How can a binder cover a patch of nonpolar side chains while satisfying the backbone groups and charges around it? That is the problem posed by this site on a DUF1840 domain-containing protein from Pseudomonadota, where largely hydrophobic strands lie beside helices and loops bearing glutamate, asparagine and arginine. All structures and binding effects described here are computed, not measured.

Target sequence: MLVIFKSKAGGDIIMFEENAKQILDLLNKDTDKGIITAEQTADAIVKLENEIERRKMIEAQEKAERERIEKEEREKKEKEEEEEGKDPKDDRKKEVTRPEPPVSFSARTYPFMQLLKAANKKKKDIYWGVQT

Starting nanobody (VHH) sequence: EVQLLESGGGEVQPGGSLRLSCAASGFTFSTYFMSWYRQAPGKQREWVSTILTNGKTYYAESVKGRFTISRDNAKNTLYLQMSSLRAEDTAVYYCATSRPDYYILHPIAMDYWGQGTLVTVKP

This is the structural model for those sequences.
């Protein structure tokens, strides 16, 4: 399902329910429909900023673990190839392709954070509902 | 390397119909959601419609019941059938997509855009 956020402070923000729920649960709001009043936007900004920072720490730990695993796999493969008599340089294009990192929470919430800040500045409410 | 090319725009009378196409290349089309956006002169780019990989469709309220999004994965082509066109539908129409794990359909989250095709509905 899509959740559509509307405000006179900016354009519509459309997101999948899974992402919207992560934000709205943080703000103690229902996903199906609701309102963030202009007066509530300052608190919502602080809450979202704090969650972004908390998740940055987790994401940094996950990135470091992926890089450690990739290094160990590369070193293991090189050792196995040396023991088999293969030229490691000839096989380097066969190294494990690094998967793209997951999209960060800050990137997934950036348009909504901008709408919150605009709504706070312009003293406008934010409303939302679901499209099934 | 990703390319999206819109076509099918033009001038129509109010109440008329057009079918837009978006030819895609440089990625595995069938594994990406696809979206249409539009931008009228002097306005921000706005979401129009999205089709998911499983065929489920979503529409902006302003176009629901008048526009139909579809895709042909064998031809790597996205379509927008527009009917009952109104003057306010006049805009440049863009196809777009991004990584599925963005979970947002806001223009800033779209990684790939076409160059656009102009639709003009004469008053």
């Amino acid at each position: 399902m899509l959740v559509i956020f509307k405000s006179k402070a900016g354009g519509d923000i459309i997101m999948f329910e899974e992402n919207a729920k992560q934000i709205l649960d943080l703000l103690n709001k229902d996903t199906d429909k609701g309102i963030i009043t202009a007066e509530q936007t300052a608190d919502a900004i602080v809450k979202l900023e704090n969650e972004i920072e908390r998740r940055k720490m987790i994401e940094a730990q996950e990135k470091a673990e992926r890089e450690r695993i990739e290094k160990e796999e590369r070193e293991k493969k090189e050792k196995e190839e040396e023991e088999e008599g293969k030229d490691p340089k000839d096989d380097r294009k066969k190294e494990v392709t690094r998967p793209e990192p997951p999209v960060s929470f800050s990137a997934r919430t950036y348009p909504f954070m901008q709408l919150l800040k605009a709504a706070n500045k312009k003293k406008k409410d934010i409303y939302w509902g679901v499209q099934t | 390397e990703v390319q999206l090319l819109e076509s099918g725009g033009g001038e129509v009378q109010p109440g008329g119909s057009l079918r837009l196409s978006c030819a895609a290349s440089g990625f595995t089309f069938s594994t990406y959601f696809m979206s249409w956006y539009r931008q009228a002169p002097g306005k921000q780019r706005e979401w129009v419609s999205t089709i998911l990989t499983n065929g489920k469709t979503y529409y902006a309220e302003s176009v629901k019941g008048r526009f139909t999004i579809s895709r042909d994965n064998a031809k790597n082509t996205l379509y927008l059938q527009m009917s009952s066109l109104r003057a306010e539908d006049t805009a440049v129409y863009y196809c777009a997509t991004s990584r599925p794990d963005y979970y947002i359909l806001h223009p800033i989250a779209m990684d790939y855009w076409g160059q656009g095709t102009l639709v003009t509905v004469k008053p």

Residues are numbered sequentially along each chain, without an antibody scheme. Initially, the binder's CDR3 loop makes backbone hydrogen bonds with target Ile14 and Phe16, while its CDR2 loop and framework Trp47 also lie against the strands. Each candidate is a single mutation of the current lead, the best design so far, and is compared with it.

## Candidate 1: position 102

What happens on changing CDR3 tyrosine 102 to glutamate?

The candidate is far less likely to bind, by the model. Tyrosine rests against target Val103, whereas the glutamate variant cannot be placed reliably. A charged carboxylate is probably a poor substitute for a ring beside this nonpolar residue.

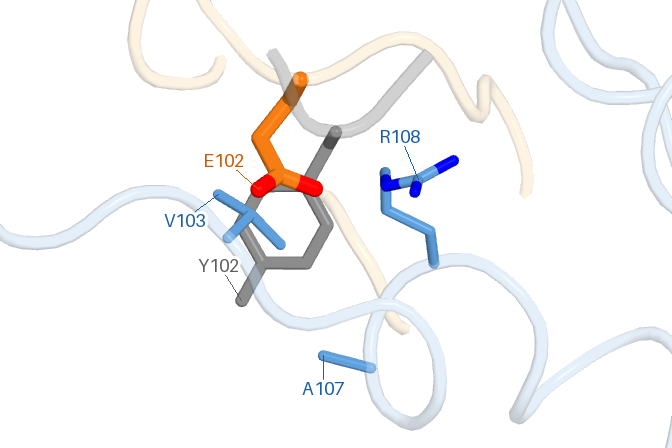
Binder tyrosine 102 (gray) to glutamate (orange), overlaid on the earlier pose, with target Val103, Ala107 and Arg108 in blue. Only one of the repeated predictions is pictured each time, with dashes for its possible hydrogen bonds; the text counts only contacts that most of the models share.

## Candidate 2: position 99

What follows from mutating CDR3 arginine 99 to glycine?

The model makes binding less likely. Arginine forms a salt bridge with target Glu100, hydrogen-bonds to the Pro101 backbone and touches Val103 in the same loop. With glycine, no dependable pose emerges, plausibly because those side-chain interactions disappear.

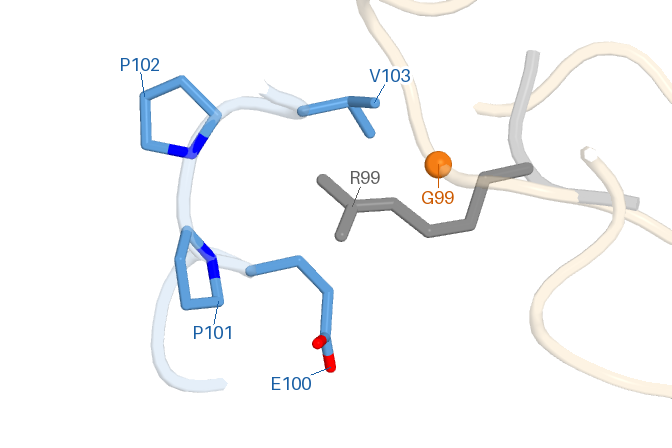
Binder arginine 99 to glycine, beside target Glu100, Pro101, Pro102 and Val103.

## Candidate 3: position 33

How does CDR1 respond to changing phenylalanine 33 to tyrosine?

This candidate is predicted to be more likely to bind and becomes the current lead. Phenylalanine has no consistent partner, but tyrosine packs against target Phe16. The pose also shifts: binder Tyr58 loses contact with target Gln131, reaches Phe16 and hydrogen-bonds to the Met1 backbone. The benefit may come from this broader rearrangement.

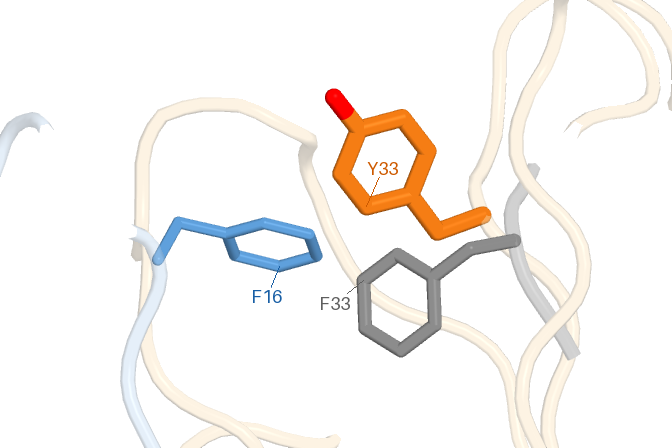
Binder phenylalanine 33 to tyrosine, with target Phe16.

## Candidate 4: position 104

What is the effect of mutating CDR3 isoleucine 104 to phenylalanine?

Binding becomes far less likely in the model. Isoleucine touches both Met15 on a target strand and Pro111 on a target helix. Phenylalanine instead lies against target Arg108, suggesting that the ring does not fit the original space.

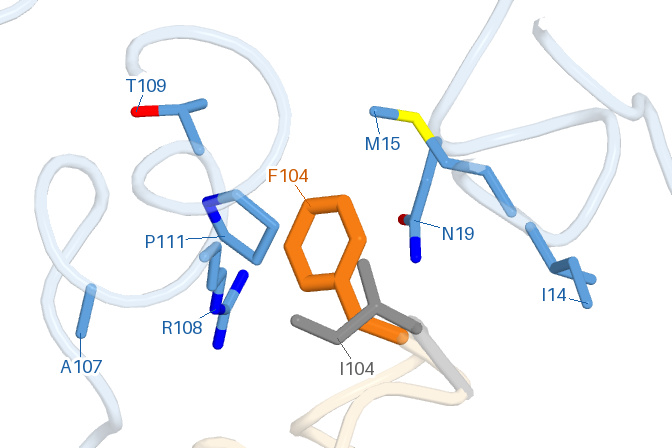
Binder isoleucine 104 to phenylalanine, near target Met15, Arg108 and Pro111.

## Candidate 5: position 99

What does changing arginine 99 to lysine, another cation, do in CDR3?

By the model, the candidate is far less likely to bind. In the current lead, arginine only grazes target Pro101, Pro102 and Val103, yet the lysine variant has no reliable pose. Charge alone seems insufficient, although such light contacts do not explain so large a loss.

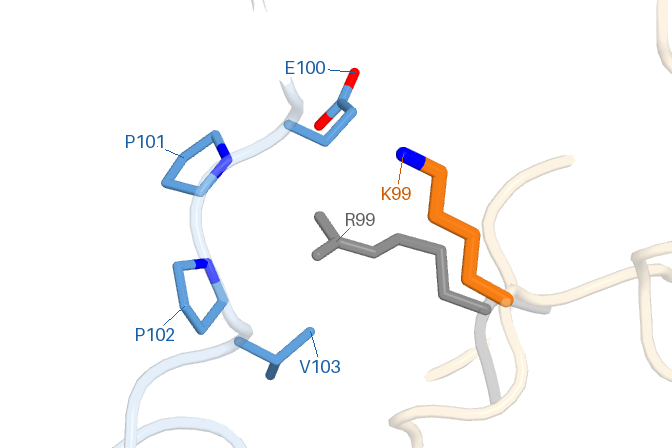
Binder arginine 99 to lysine, overlaid on the earlier pose beside target Glu100 through Val103.

## Candidate 6: position 102

How does the binder fare on changing tyrosine 102 to phenylalanine?

Its predicted chance of binding falls sharply. Tyrosine here just brushes target Arg108, but removing its hydroxyl leaves the complex without a trustworthy pose. Together with the glutamate result, this suggests that both ring and hydroxyl matter, though the contacts do not show why.

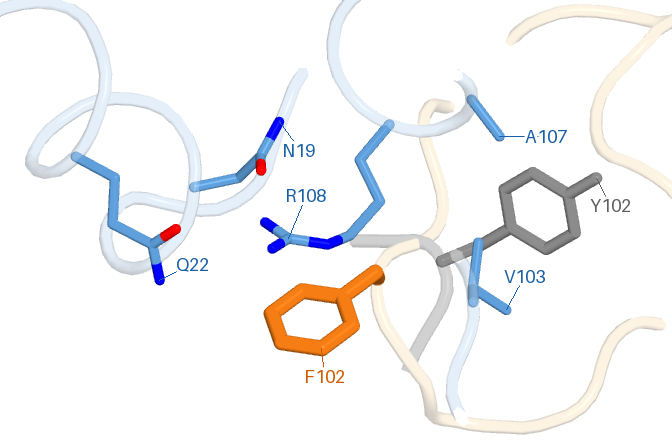
Binder tyrosine 102 to phenylalanine, overlaid on the earlier pose near target Val103, Ala107 and Arg108.

## Candidate 7: position 98

What comes of mutating CDR3 serine 98 to glutamine?

The model finds this candidate more likely to bind, so Gln98 joins Tyr33 in the current lead. Neither serine nor glutamine holds a steady contact with the target, so the effect is presumably indirect. As the pose shifts, binder Tyr102 settles against target Ala107 and Arg108, and binder Tyr58 reaches target Thr132. Binder Tyr103 loses its packing against target Phe16.

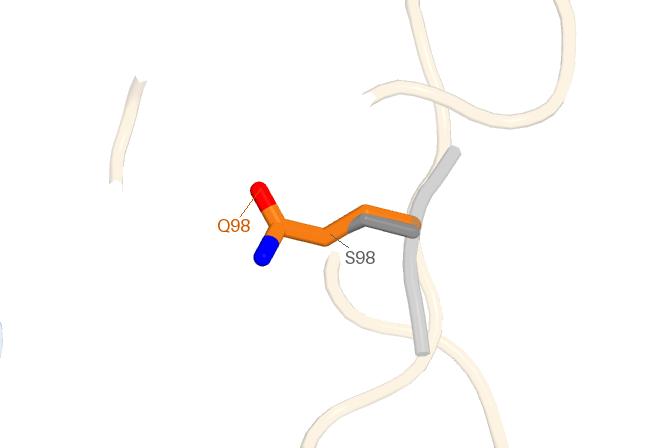
Binder serine 98 to glutamine, with no target residue close enough to draw.

## Candidate 8: position 52

What happens in CDR2 on changing leucine 52 to threonine?

Binding is about as likely as before, by the model, and leucine stays. The smaller, more polar threonine gives up leucine's contact with target Phe16. Binder Tyr58 loses its hydrogen bond to target Met1 and its contact with Thr132, while binder Lys64 gains a hydrogen bond to the target's Thr132 backbone, perhaps compensating.

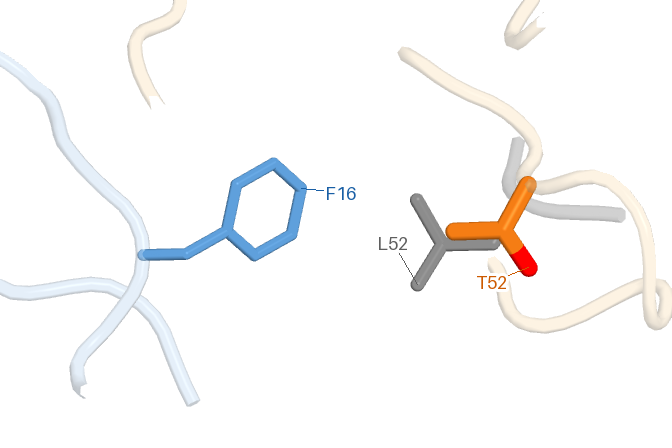
Binder leucine 52 to threonine, with target Phe16.

## Candidate 9: position 104

How does mutating binder isoleucine 104 to histidine turn out?

The model rates the candidate far less likely to bind. Histidine keeps target Pro111, packs against Arg108 and hydrogen-bonds to its backbone, but leaves Met15. Elsewhere, binder Tyr103 gains contacts while binder Tyr58, Arg99 and Tyr102 lose some. As with phenylalanine, a ring seems unable to preserve the packing on target Met15.

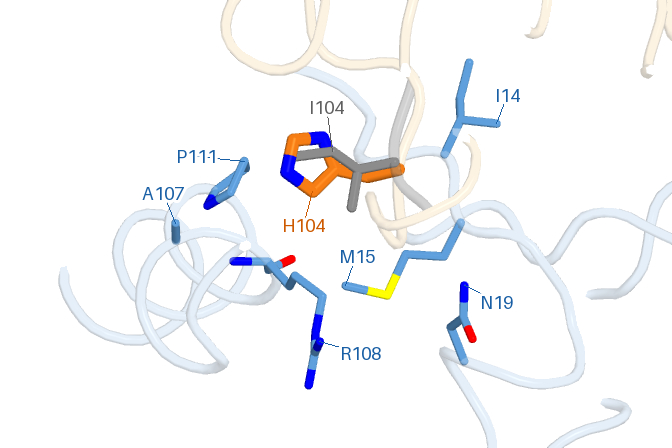
Binder isoleucine 104 to histidine, near target Met15, Arg108 and Pro111.

## Candidate 10: position 104

And what of binder isoleucine 104 to threonine?

The predicted likelihood of binding is essentially unchanged, and the current lead keeps isoleucine. Threonine retains target Met15 and Pro111 and adds Ile13, plausibly because it shares isoleucine's branched shape. Other contacts are traded: binder Tyr32 gains a hydrogen bond to target Glu100, for example, while binder Tyr102 leaves target Arg108.

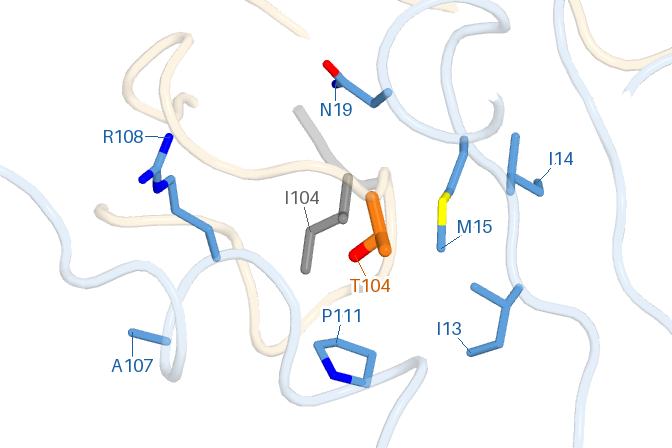
Binder isoleucine 104 to threonine, near target Ile13, Met15 and Pro111.

## Candidate 11: position 59

What results from changing CDR2 tyrosine 59 to phenylalanine?

The model sees about the same chance of binding, so the mutation is not kept. Either residue hydrogen-bonds to target Gln131 through its own backbone, which probably explains why the hydroxyl is dispensable. Neighboring binder Tyr58 loses contact with target Thr132 at no apparent cost.

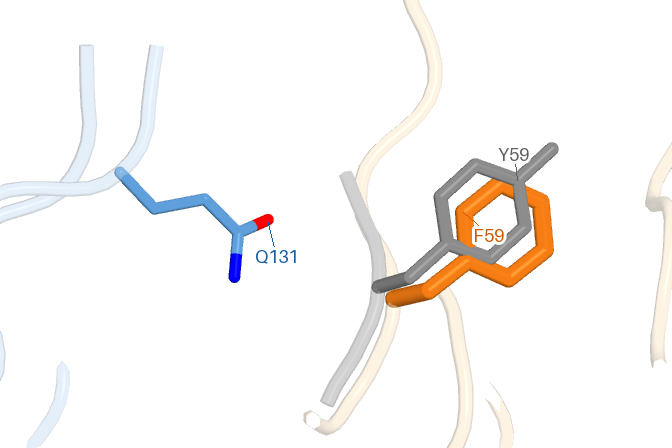
Binder tyrosine 59 to phenylalanine, with target Gln131.

## Candidate 12: position 103

What is the effect of mutating CDR3 tyrosine 103 to leucine?

The candidate is more likely to bind, by the model, and becomes the current lead, carrying Tyr33 and Gln98 with it. Leucine preserves the backbone hydrogen bond with target Phe16 and the contacts with Glu18, Asn19 and Arg108 on the target's helices. It also packs against Phe16, which tyrosine in the preceding lead does not. A compact nonpolar side chain may fit better where strand and helices meet.

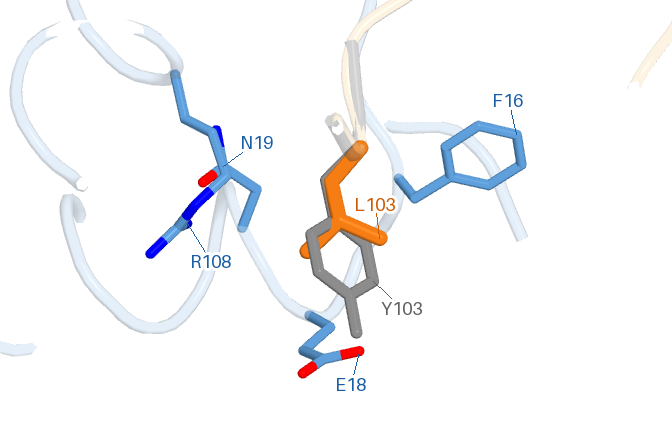
Binder tyrosine 103 to leucine, among target Phe16, Glu18, Asn19 and Arg108.

## Candidate 13: position 104

With binder Leu103 next door, what does isoleucine 104 to threonine do?

It makes binding far less likely in the model. Threonine keeps target Met15 and adds Ile13, but now loses Pro111. Among other changes, binder Tyr102 leaves target Ala107. Tolerance for threonine thus appears to depend on its neighbor, and every unfavorable substitution here loses either Met15 or Pro111 of the target.

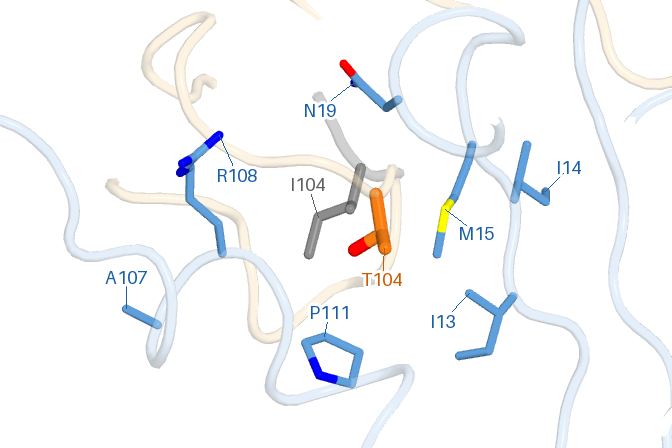
Binder isoleucine 104 to threonine, with target Ile13, Met15, Ala107 and Pro111.

## Candidate 14: position 33

What happens on returning CDR1 tyrosine 33 to phenylalanine?

By the model, the two designs are about equally likely to bind, and tyrosine stays. Phenylalanine now touches target Phe16 just as tyrosine does, and binder Ile104 gains contact with target Arg108. In this setting, the ring alone seems sufficient.

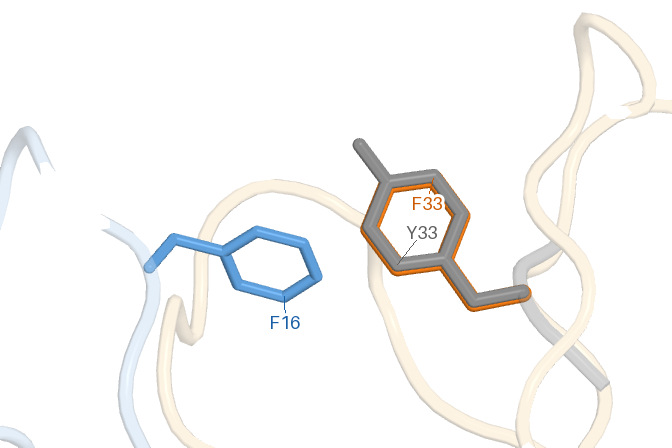
Binder tyrosine 33 to phenylalanine, with target Phe16.

## Candidate 15: position 106

What follows from changing CDR3 histidine 106 to tryptophan?

This candidate is predicted to be far less likely to bind. Histidine rests on target Pro111, whereas tryptophan merely skims target Ile13 and Ile14. The pose shifts, separating binder Tyr102 from target Ala107 and Arg108 and breaking binder Tyr58's hydrogen bond to target Met1. The larger ring probably cannot occupy histidine's place.

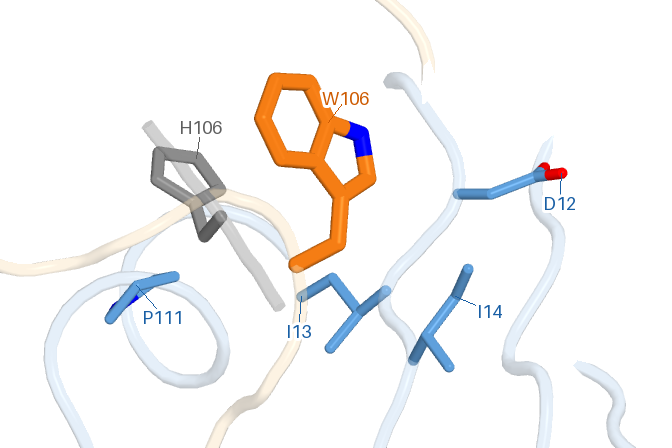
Binder histidine 106 to tryptophan, near target Asp12, Ile13, Ile14 and Pro111.

## What the target asks of a binder

The best design overall is candidate 12, combining phenylalanine 33 to tyrosine, serine 98 to glutamine and tyrosine 103 to leucine. The model places its interface confidently and finds it far more likely to bind than the starting nanobody.

Final sequence: EVQLLESGGGEVQPGGSLRLSCAASGFTFSTYYMSWYRQAPGKQREWVSTILTNGKTYYAESVKGRFTISRDNAKNTLYLQMSSLRAEDTAVYYCATQRPDYLILHPIAMDYWGQGTLVTVKP

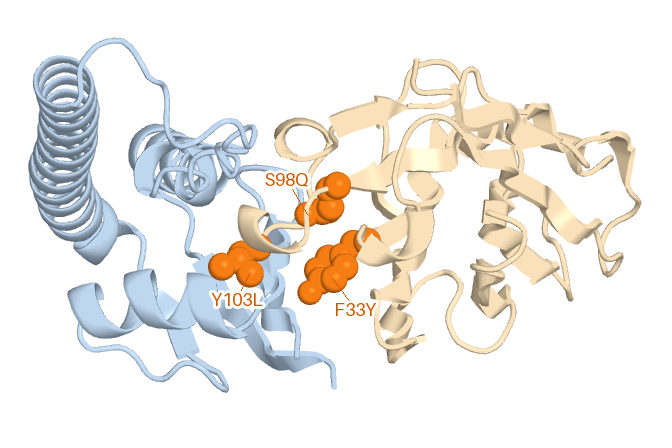
The final complex, with the target pale blue, the binder pale orange and the side chains that differ from the start as orange spheres.

The predictions favor a CDR3 that pairs with the target strand, with binder Leu103 and Leu105 making backbone hydrogen bonds to target Phe16 and Ile14. Binder Trp47, Tyr58 and an aromatic residue at 33 cover more of the strands, and binder Ile108 meets target Tyr110. Binder positions 47, 58, 105 and 108 are never varied, so their roles rest on modelled contacts alone.

Among the binder side chains compared, the predictions favor arginine at 99 facing target Glu100, tyrosine at 102, leucine at 103, isoleucine at 104 spanning target Met15 and Pro111, and histidine at 106. Glutamine at 98 appears to help indirectly, while position 52 tolerates threonine and 59 tolerates phenylalanine. They argue against glycine or lysine at 99, glutamate or phenylalanine at 102, tryptophan at 106, and, at 104, either an aromatic ring or threonine beside Leu103.